A nanobody against insulin-like growth factor-binding protein 7

The target was insulin-like growth factor-binding protein 7 from a percomorph fish, possibly a single domain of it. All structures and outcomes here are computed predictions, untested by experiment.

Target sequence: LNSVCLPPAPVIVTPPGQVYNVSGSQVYLSCEAVGVPTPVLTWRKVLGGKRKAALLPGDRDNLAIQTRGGPEKHQVTGWVLISPLTEEEDGSYECHAFNSKGEASAIGEIHLVESIDEIKTGLKEDEL

Starting nanobody: QVQLQESGGGLVQPGGSLRLSCAASGDTSHPLQTGWYRQAPGHQRELVAVKEGRRRETYTESVKGRFTISRDNARKMVYLQMNSLKPEDTAVYYCNAEIIVERGGLVSVDDYWGQGTQVTVSS

In silico complex, binder last:
């Protein structure tokens, strides 16, 4: 990121991806946004049908939200941390970044699989 | 843009079976919910079976134990296995998908429908 090229309205520069793991494991999603002023970043679990997206972290014991960044960087990074992974966390997650100039959002997915053998080549350096 | 195409409908005797298929094309990288609805003459369209994620399935009460929804994400296919068919199952069956899309830097959920396939259960 170049200091002279930061946009006023938020831009998600590192969207959350797809992560795969088994029940009982630890997983996370990450999301990075830039903007001037520095955006506020929130997470929601996206639900289907007539249900509405649920703002995280909610009241789950196994899920935490962390953020890092500051005003002088005009950048914020957020994480959804889950330990242990259960069927309740399987699904789609929205990273939403907001400031006075606009908003942006991106989708990430957590896929619960039956065994490590079903974890294809989707393991990345940014997974635990 | 997502397009859905049903197949597998037809005429069947009471007690028979049919398997409906729904082929999806276009950007289906973030499916939220997929499934089947039906509409009989003089009735509103009703949920038959939907699948959200890998394990959450919802069936209307009248088809539980007789119908099974399944999904093949690699082939972009959704199926409805219909067993022990009854005359009251006669309807046009529609494939539905709720797809998470990104437009203008924002996430939203779009609703897509097929054109329907006729299922007729009669002797």
């Amino acid at each position: 990121l170049n200091s002279v090229c930061l946009p006023p309205a938020p831009v998600i520069v590192t969207p959350p991806g797809q992560v795969y793991n088994v029940s009982g494991s630890q997983v996370y999603l990450s999301c990075e946004a830039v903007g001037v002023p520095t955006p506020v970043l929130t997470w929601r679990k996206v639900l289907g049908g007539k249900r509405k997206a649920a703002l995280l972290p909610g009241d789950r014991d196994n899920l935490a939200i962390q953020t890092r960044g500051g005003p002088e960087k005009h950048q914020v990074t957020g994480w959804v941390l889950i330990s242990p992974l259960t069927e309740e966390e399987d699904g789609s997650y929205e990273c939403h970044a907001f400031n006075s100039k606009g908003e942006a959002s991106a989708i990430g997915e957590i896929h619960l699989v039956e065994s490590i053998d079903e974890i294809k080549t989707g393991l990345k350096e940014d997974e635990l | 843009q997502v397009q859905l195409q049903e197949s597998g409908g037809g005429l069947v005797q009471p007690g028979g079976s049919l398997r409906l298929s729904c082929a999806a094309s276009g950007d289906t990288s973030h499916p939220l919910q997929t499934g089947w609805y039906r509409q009989a003459p003089g009735h509103q369209r009703e949920l038959v079976a939907v699948k959200e994620g890998r394990r959450r399935e919802t069936y209307t009460e009248s088809v539980k134990g007789r119908f099974t929804i399944s999904r093949d994400n690699a082939r972009k296919m959704v199926y409805l296995q219909m067993n022990s068919l009854k005359p009251e199952d006669t309807a046009v069956y529609y494939c539905n998908a709720e797809i998470i899309v990104e437009r203008g830097g924002l996430v939203s959920v779009d609703d897509y429908w097929g054109q329907g396939t006729q299922v007729t259960v009669s002797s």

Residues are numbered sequentially along each chain, not by an antibody scheme. In the starting design, CDR1 laid Leu32 against the target's Val46, Leu47 and Gly48. In CDR2, Glu52 and Arg55 formed salt bridges with the target. CDR3 ran along the target strand from Glu103 to Ile107. This design was the first running best.

The first candidate carried Arg56→Lys/Glu98→Gln, and the predicted binding call was a loss. Arg56 in CDR2 had rested against the target's similarly charged Arg51, while Glu98 in CDR3 had hydrogen-bonded to the backbone of target Gly49. The candidate had no reliable placement, so neither edit could be singled out.

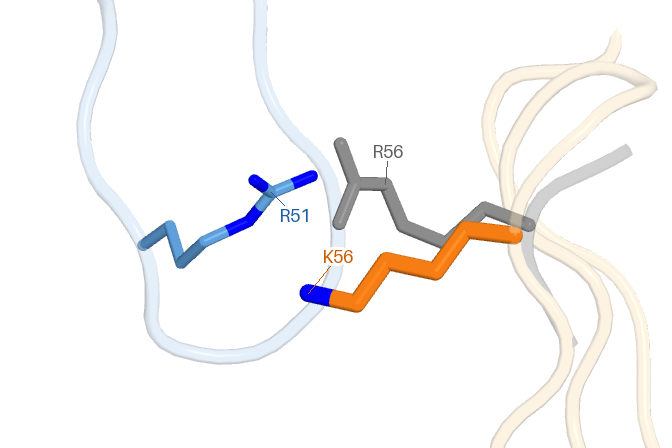
Arg56→Lys overlaid on the earlier pose near target Arg51, with the old side chain gray, the new one orange and target residues blue. Throughout, dashed lines are the polar contacts of just the one model drawn; the text follows the consensus of the predictions, so the two can differ.

Thr28→Ser/Arg55→Tyr was expected to raise affinity. Neither residue at CDR1 position 28 made steady contact. Arg55 had formed salt bridges with target Glu87 and Glu114, whereas tyrosine lay against Glu87, Asp90 and Leu112 and hydrogen-bonded to the Leu112 backbone. A broad ring with a polar tip may suit this partly acidic, partly hydrophobic patch. This became the running best.

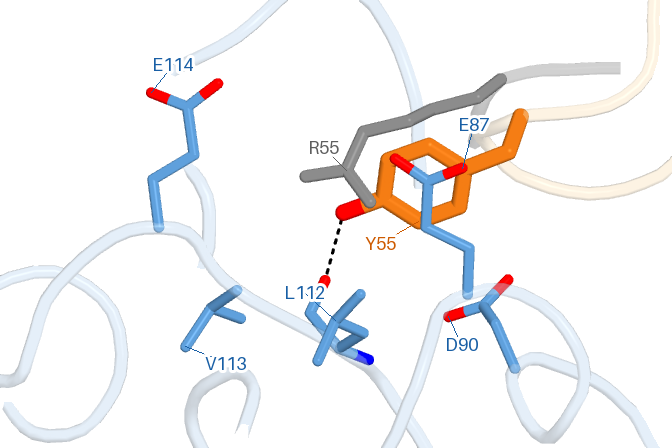
Arg55→Tyr with target Glu87, Asp90, Leu112, Val113 and Glu114.

The sequence containing Leu32→Gly/Tyr55→Lys was predicted to bind far more loosely, and it found no convincing pose. Glycine removed the side chain that had covered target Val46 to Gly48, and lysine removed the ring beside target Leu112. Either loss of packing could have been responsible.

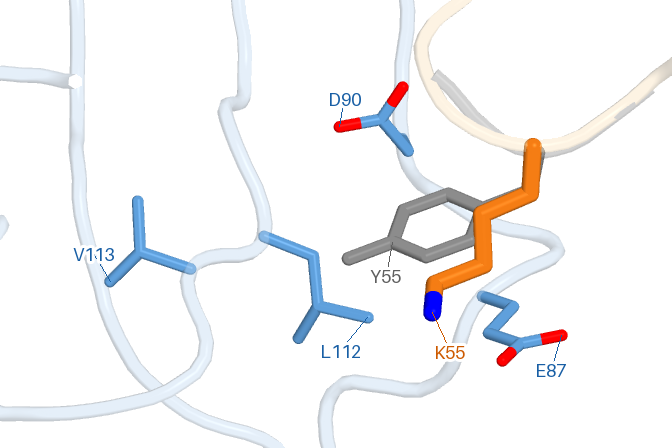
Tyr55→Lys overlaid on the earlier pose, with target Glu87, Asp90, Leu112 and Val113.

For Arg56→Gly/Leu106→Tyr, the computed call was a large loss, again without a dependable pose. Glycine removed a positive charge near target Arg51, but would also loosen the CDR2 backbone. In CDR3, tyrosine may have been too bulky where Leu106 had fitted against target Glu103 and Ala104.

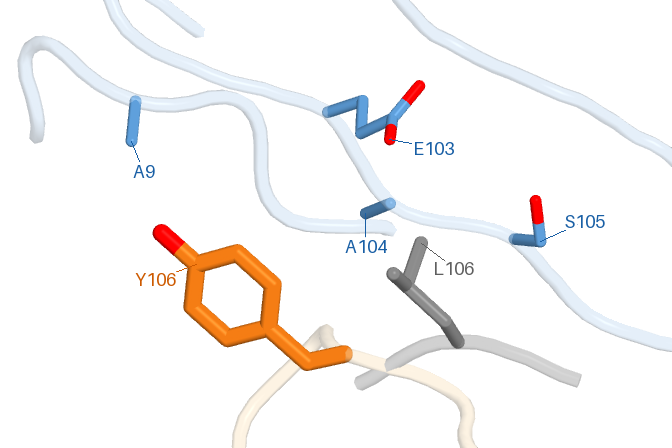
Leu106→Tyr with target Ala9, Glu103, Ala104 and Ser105.

Ser28→Thr/Ser108→Asp was expected to raise affinity greatly. Neither position touched the target steadily before or after, so direct contacts did not explain the result. Elsewhere, binder Gln33 gained a hydrogen bond to the backbone of target Gly49, and binder Asp111 a salt bridge with target Lys50, suggesting an indirect effect on how the loops sat. Both edits entered the running best.

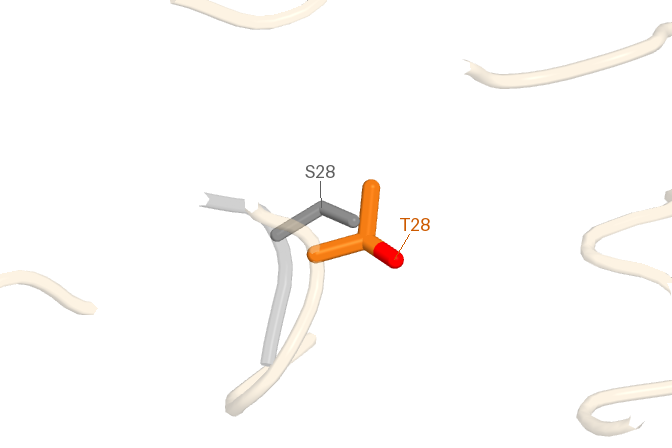
Ser28→Thr, with no target residue near enough to be drawn.

With Ile100→His/Val107→Ala, both in CDR3, the nanobody was predicted to bind more tightly. Ile100 had touched only target Ile107. Histidine kept that contact, reached Val46 and Ser92, and hydrogen-bonded to Ser92, as a ring with polar nitrogens can. Alanine retained valine's contacts with target Ser105 to Ile107 and added a backbone-to-backbone hydrogen bond with Ser105, perhaps by letting the chains approach more closely. Both edits were carried forward.

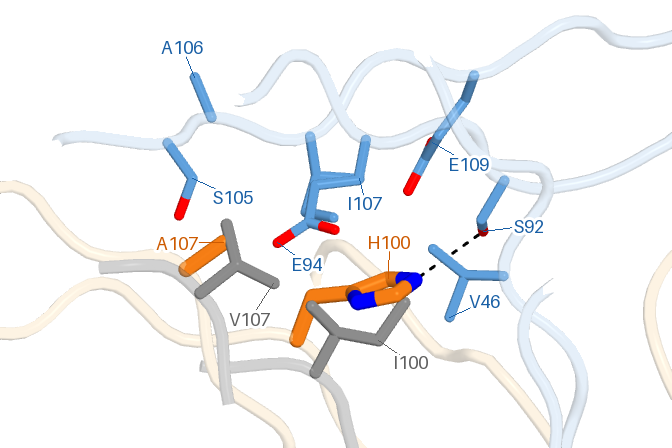
Ile100→His/Val107→Ala with target Val46, Ser92, Glu94, Ser105, Ala106, Ile107 and Glu109.

The predicted call for Ser29→Arg/Asp110→Tyr was essentially no change. CDR1 position 29 went from grazing target Asp126 and Glu127 to grazing Glu109, and CDR3 position 110 stayed out of steady contact. Nearby, binder His30 and Glu102 gained contacts, while His100 stopped packing against target Ser92. The running best stood.

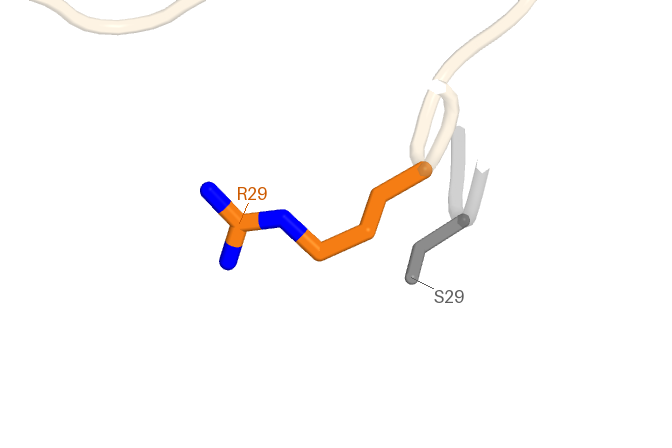
Ser29→Arg, with no target residue within drawing range.

Tyr55→Arg/His100→Ile was expected to lower affinity sharply, and no trustworthy pose emerged. It removed two rings that both packed and hydrogen-bonded, one at target Leu112 and one at target Ser92. Arginine and isoleucine had been tolerated together in the starting design, so their effect apparently depended on the surrounding sequence.

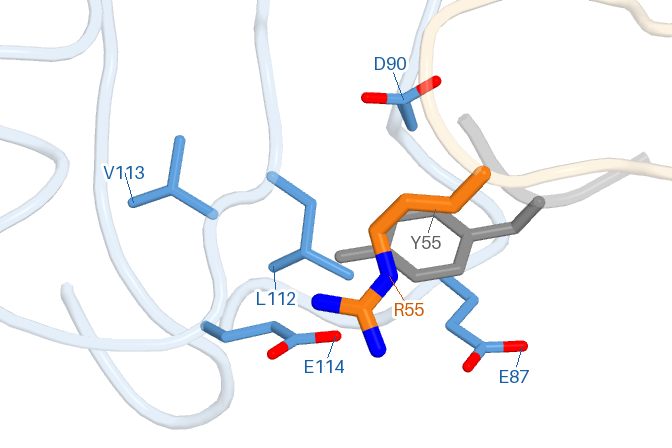
Tyr55→Arg with target Glu87, Asp90, Leu112, Val113 and Glu114.

The sequence containing Leu106→Pro/Asp111→Ile was modelled as binding much more loosely, with its placement uncertain. Proline restricts the backbone and may have distorted CDR3 where leucine had met target Glu103 and Ala104. Isoleucine, also in CDR3, could not replace Asp111's salt bridge with target Lys50.

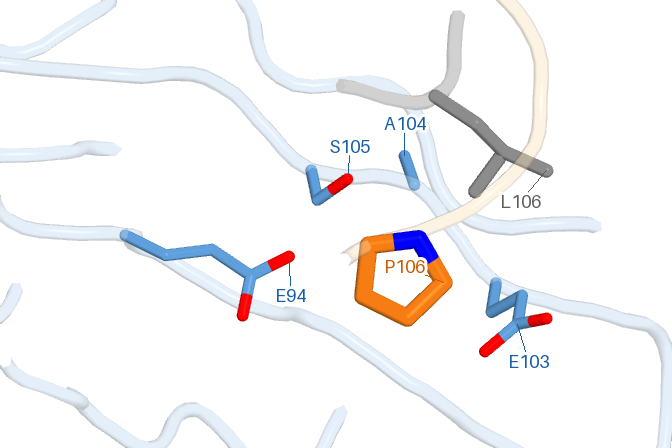
Leu106→Pro overlaid on the earlier pose, with target Glu94, Glu103, Ala104 and Ser105.

For Gln33→Ala/Glu102→Tyr, the predicted call was a gain. In CDR1, Gln33 had pressed against target Gly48, whereas alanine only brushed Gly48 and Gly49. In CDR3, Glu102 had lacked a steady partner, but tyrosine lay on target Ala106 and hydrogen-bonded to the Ile107 backbone.

The smaller residue may have made room for the target loop, since binder Tyr37 now bonded to target Lys50 and binder Val50 met target Gly49. Binder Arg54 also gained a salt bridge with target Asp126. Some contacts disappeared, including binder His30's bond to target Glu109. This became the running best.

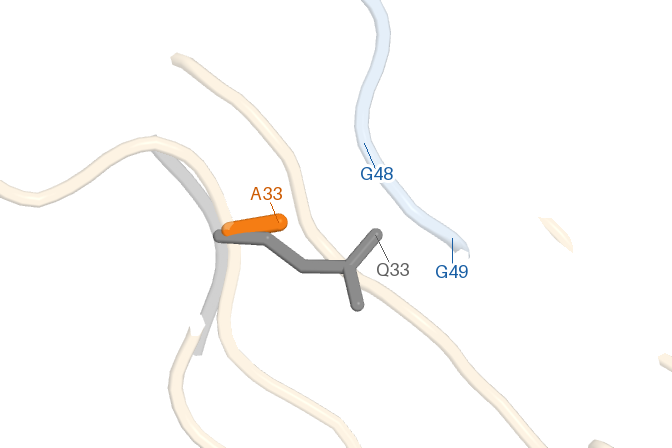
Gln33→Ala beside target Gly48 and Gly49.

Arg54→Glu/Asn96→Phe was expected to reduce affinity greatly. In CDR2, glutamate kept Arg54's backbone hydrogen bond to target Asp90 but lost its salt bridges with Glu125 and Asp126, putting negative charge in an acidic neighborhood. In CDR3, phenylalanine lost Asn96's hydrogen bond to target Lys50 and found no steady partner. Binder Tyr37 also let go of that lysine.

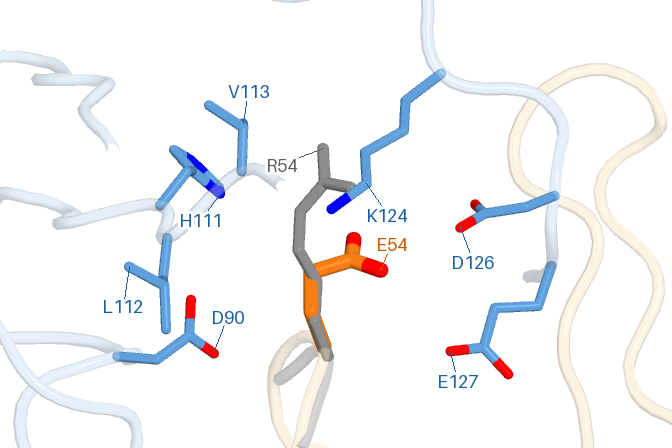
Arg54→Glu with target Asp90, His111, Leu112, Val113, Lys124, Asp126 and Glu127.

The sequence containing Glu98→Leu/Val109→Met was predicted to bind far more loosely. Leucine still touched target Gly48 but could not accept the hydrogen bonds that Glu98 had formed with the backbone of target Gly49 and Lys50. Methionine, also in CDR3, reached target Lys52, where valine had only skimmed Val46. The target loop seemed to shift, as binder Leu32 lost Leu47 and Gly48, and binder Tyr37 switched from Lys50 to Arg51.

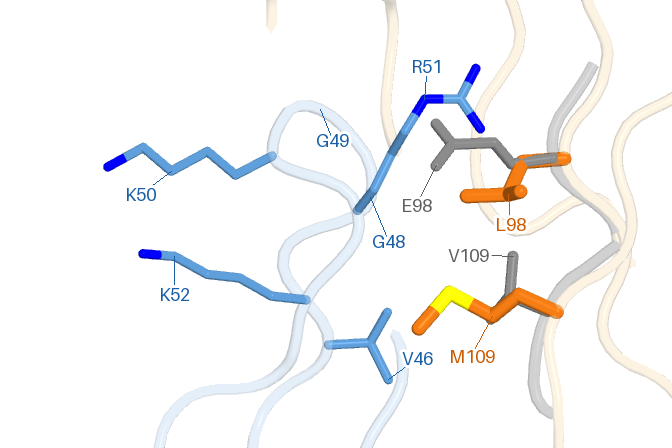
Glu98→Leu/Val109→Met with target Val46, Gly48, Gly49, Lys50, Arg51 and Lys52.

The computed call for Thr28→Val/Tyr55→Trp was about no change. Thr28 had by now settled against target Leu128, which valine only grazed. Tryptophan reproduced tyrosine's packing and its bond to the target Leu112 backbone, and also reached Glu114. The site evidently had room for a larger ring, but the running best stayed as it was.

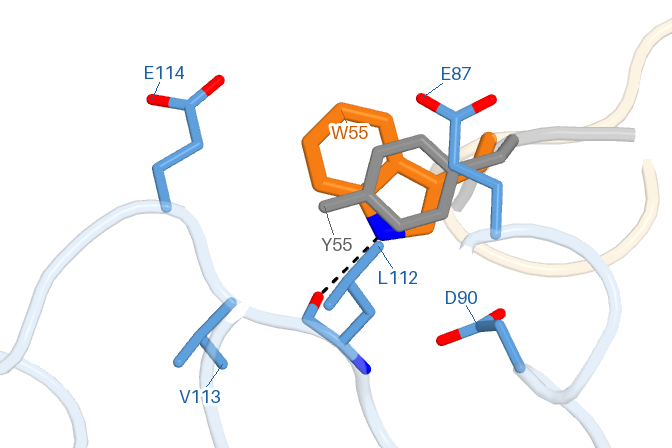
Tyr55→Trp with target Glu87, Asp90, Leu112, Val113 and Glu114.

Tyr55→His/His100→Arg was expected to lower affinity substantially. Histidine at 55 kept tyrosine's contacts. Arginine at 100 gave up target Val46 and Ser92, stayed on Ile107, and gained a hydrogen bond to its backbone and a salt bridge with Glu109. Binder Leu32 also lost target Leu47. Leaving the Val46 and Ser92 site was the likelier cause, though the edits were not tested separately.

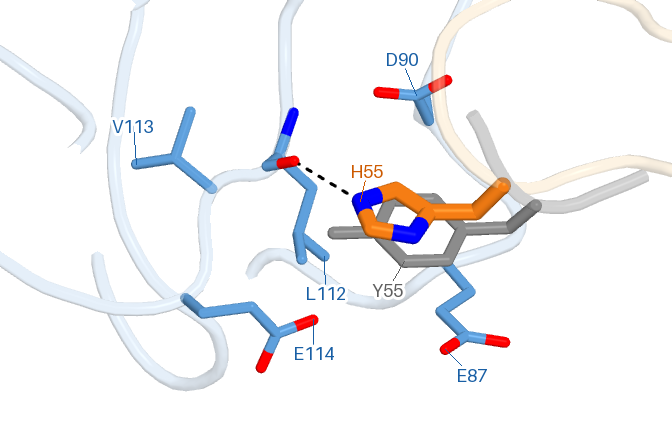
Tyr55→His with target Glu87, Asp90, Leu112, Val113 and Glu114.

With Leu32→Trp/Ala107→Ser, predicted binding was far looser. Tryptophan kept target Val46 and reached Ser92 but abandoned Leu47 and Gly48, and binder Asn96 and Glu98 lost their hydrogen bonds to target Lys50. Serine added hydrogen bonds to target Glu94 and Ser105, yet these did not rescue the candidate. The bulky ring may have unseated the target loop.

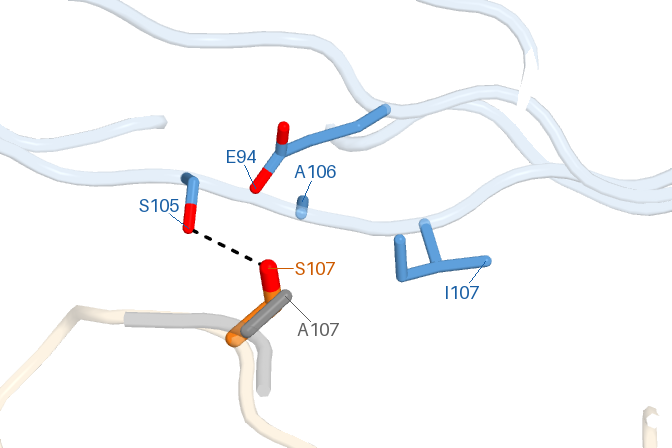
Ala107→Ser with target Glu94, Ser105, Ala106 and Ile107.

The best design overall was the candidate that introduced Gln33→Ala/Glu102→Tyr. It differed from the start by Gln33→Ala/Arg55→Tyr/Ile100→His/Glu102→Tyr/Val107→Ala/Ser108→Asp, and it was predicted to bind far better, with a confidently modelled interface.

Final nanobody: QVQLQESGGGLVQPGGSLRLSCAASGDTSHPLATGWYRQAPGHQRELVAVKEGRYRETYTESVKGRFTISRDNARKMVYLQMNSLKPEDTAVYYCNAEIHVYRGGLADVDDYWGQGTQVTVSS

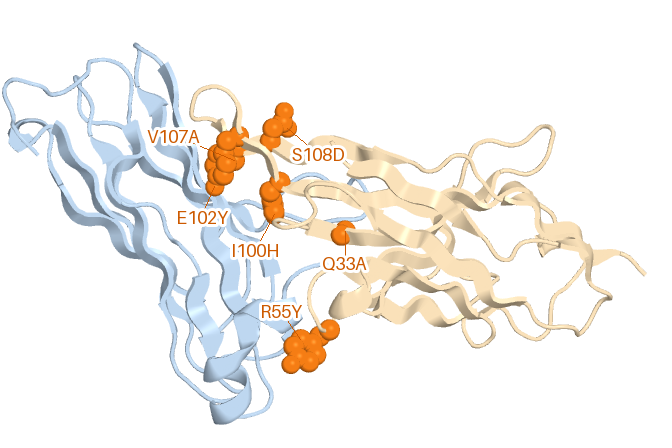
The final complex, with the target pale blue, the binder pale orange and side chains that differ from the start as orange spheres.

Because edits came in pairs, the preferences at single positions remain inferences. At the target loop from Val46 to Arg51, the predictions favored a medium hydrophobic side chain at binder position 32, a small one at 33, and polar partners for the loop's backbone and Lys50, supplied by binder Tyr37, Asn96, Glu98 and Asp111. Along the target strand, they favored leucine at binder position 106, a small residue at 107 and tyrosine at 102, with histidine at 100 spanning target Val46, Ser92 and Ile107. At the acidic patches, they favored a positive charge at binder position 54 and a large hydrogen-bonding aromatic at 55, beside target Leu112.

The predictions disfavored candidates with glycine or tryptophan at binder position 32, a negative charge at 54, a replacement for Arg56, arginine at 100, or proline or tyrosine at 106. They also consistently disfavored those that put hydrophobic side chains in place of the polar partners of the target's Lys50 loop.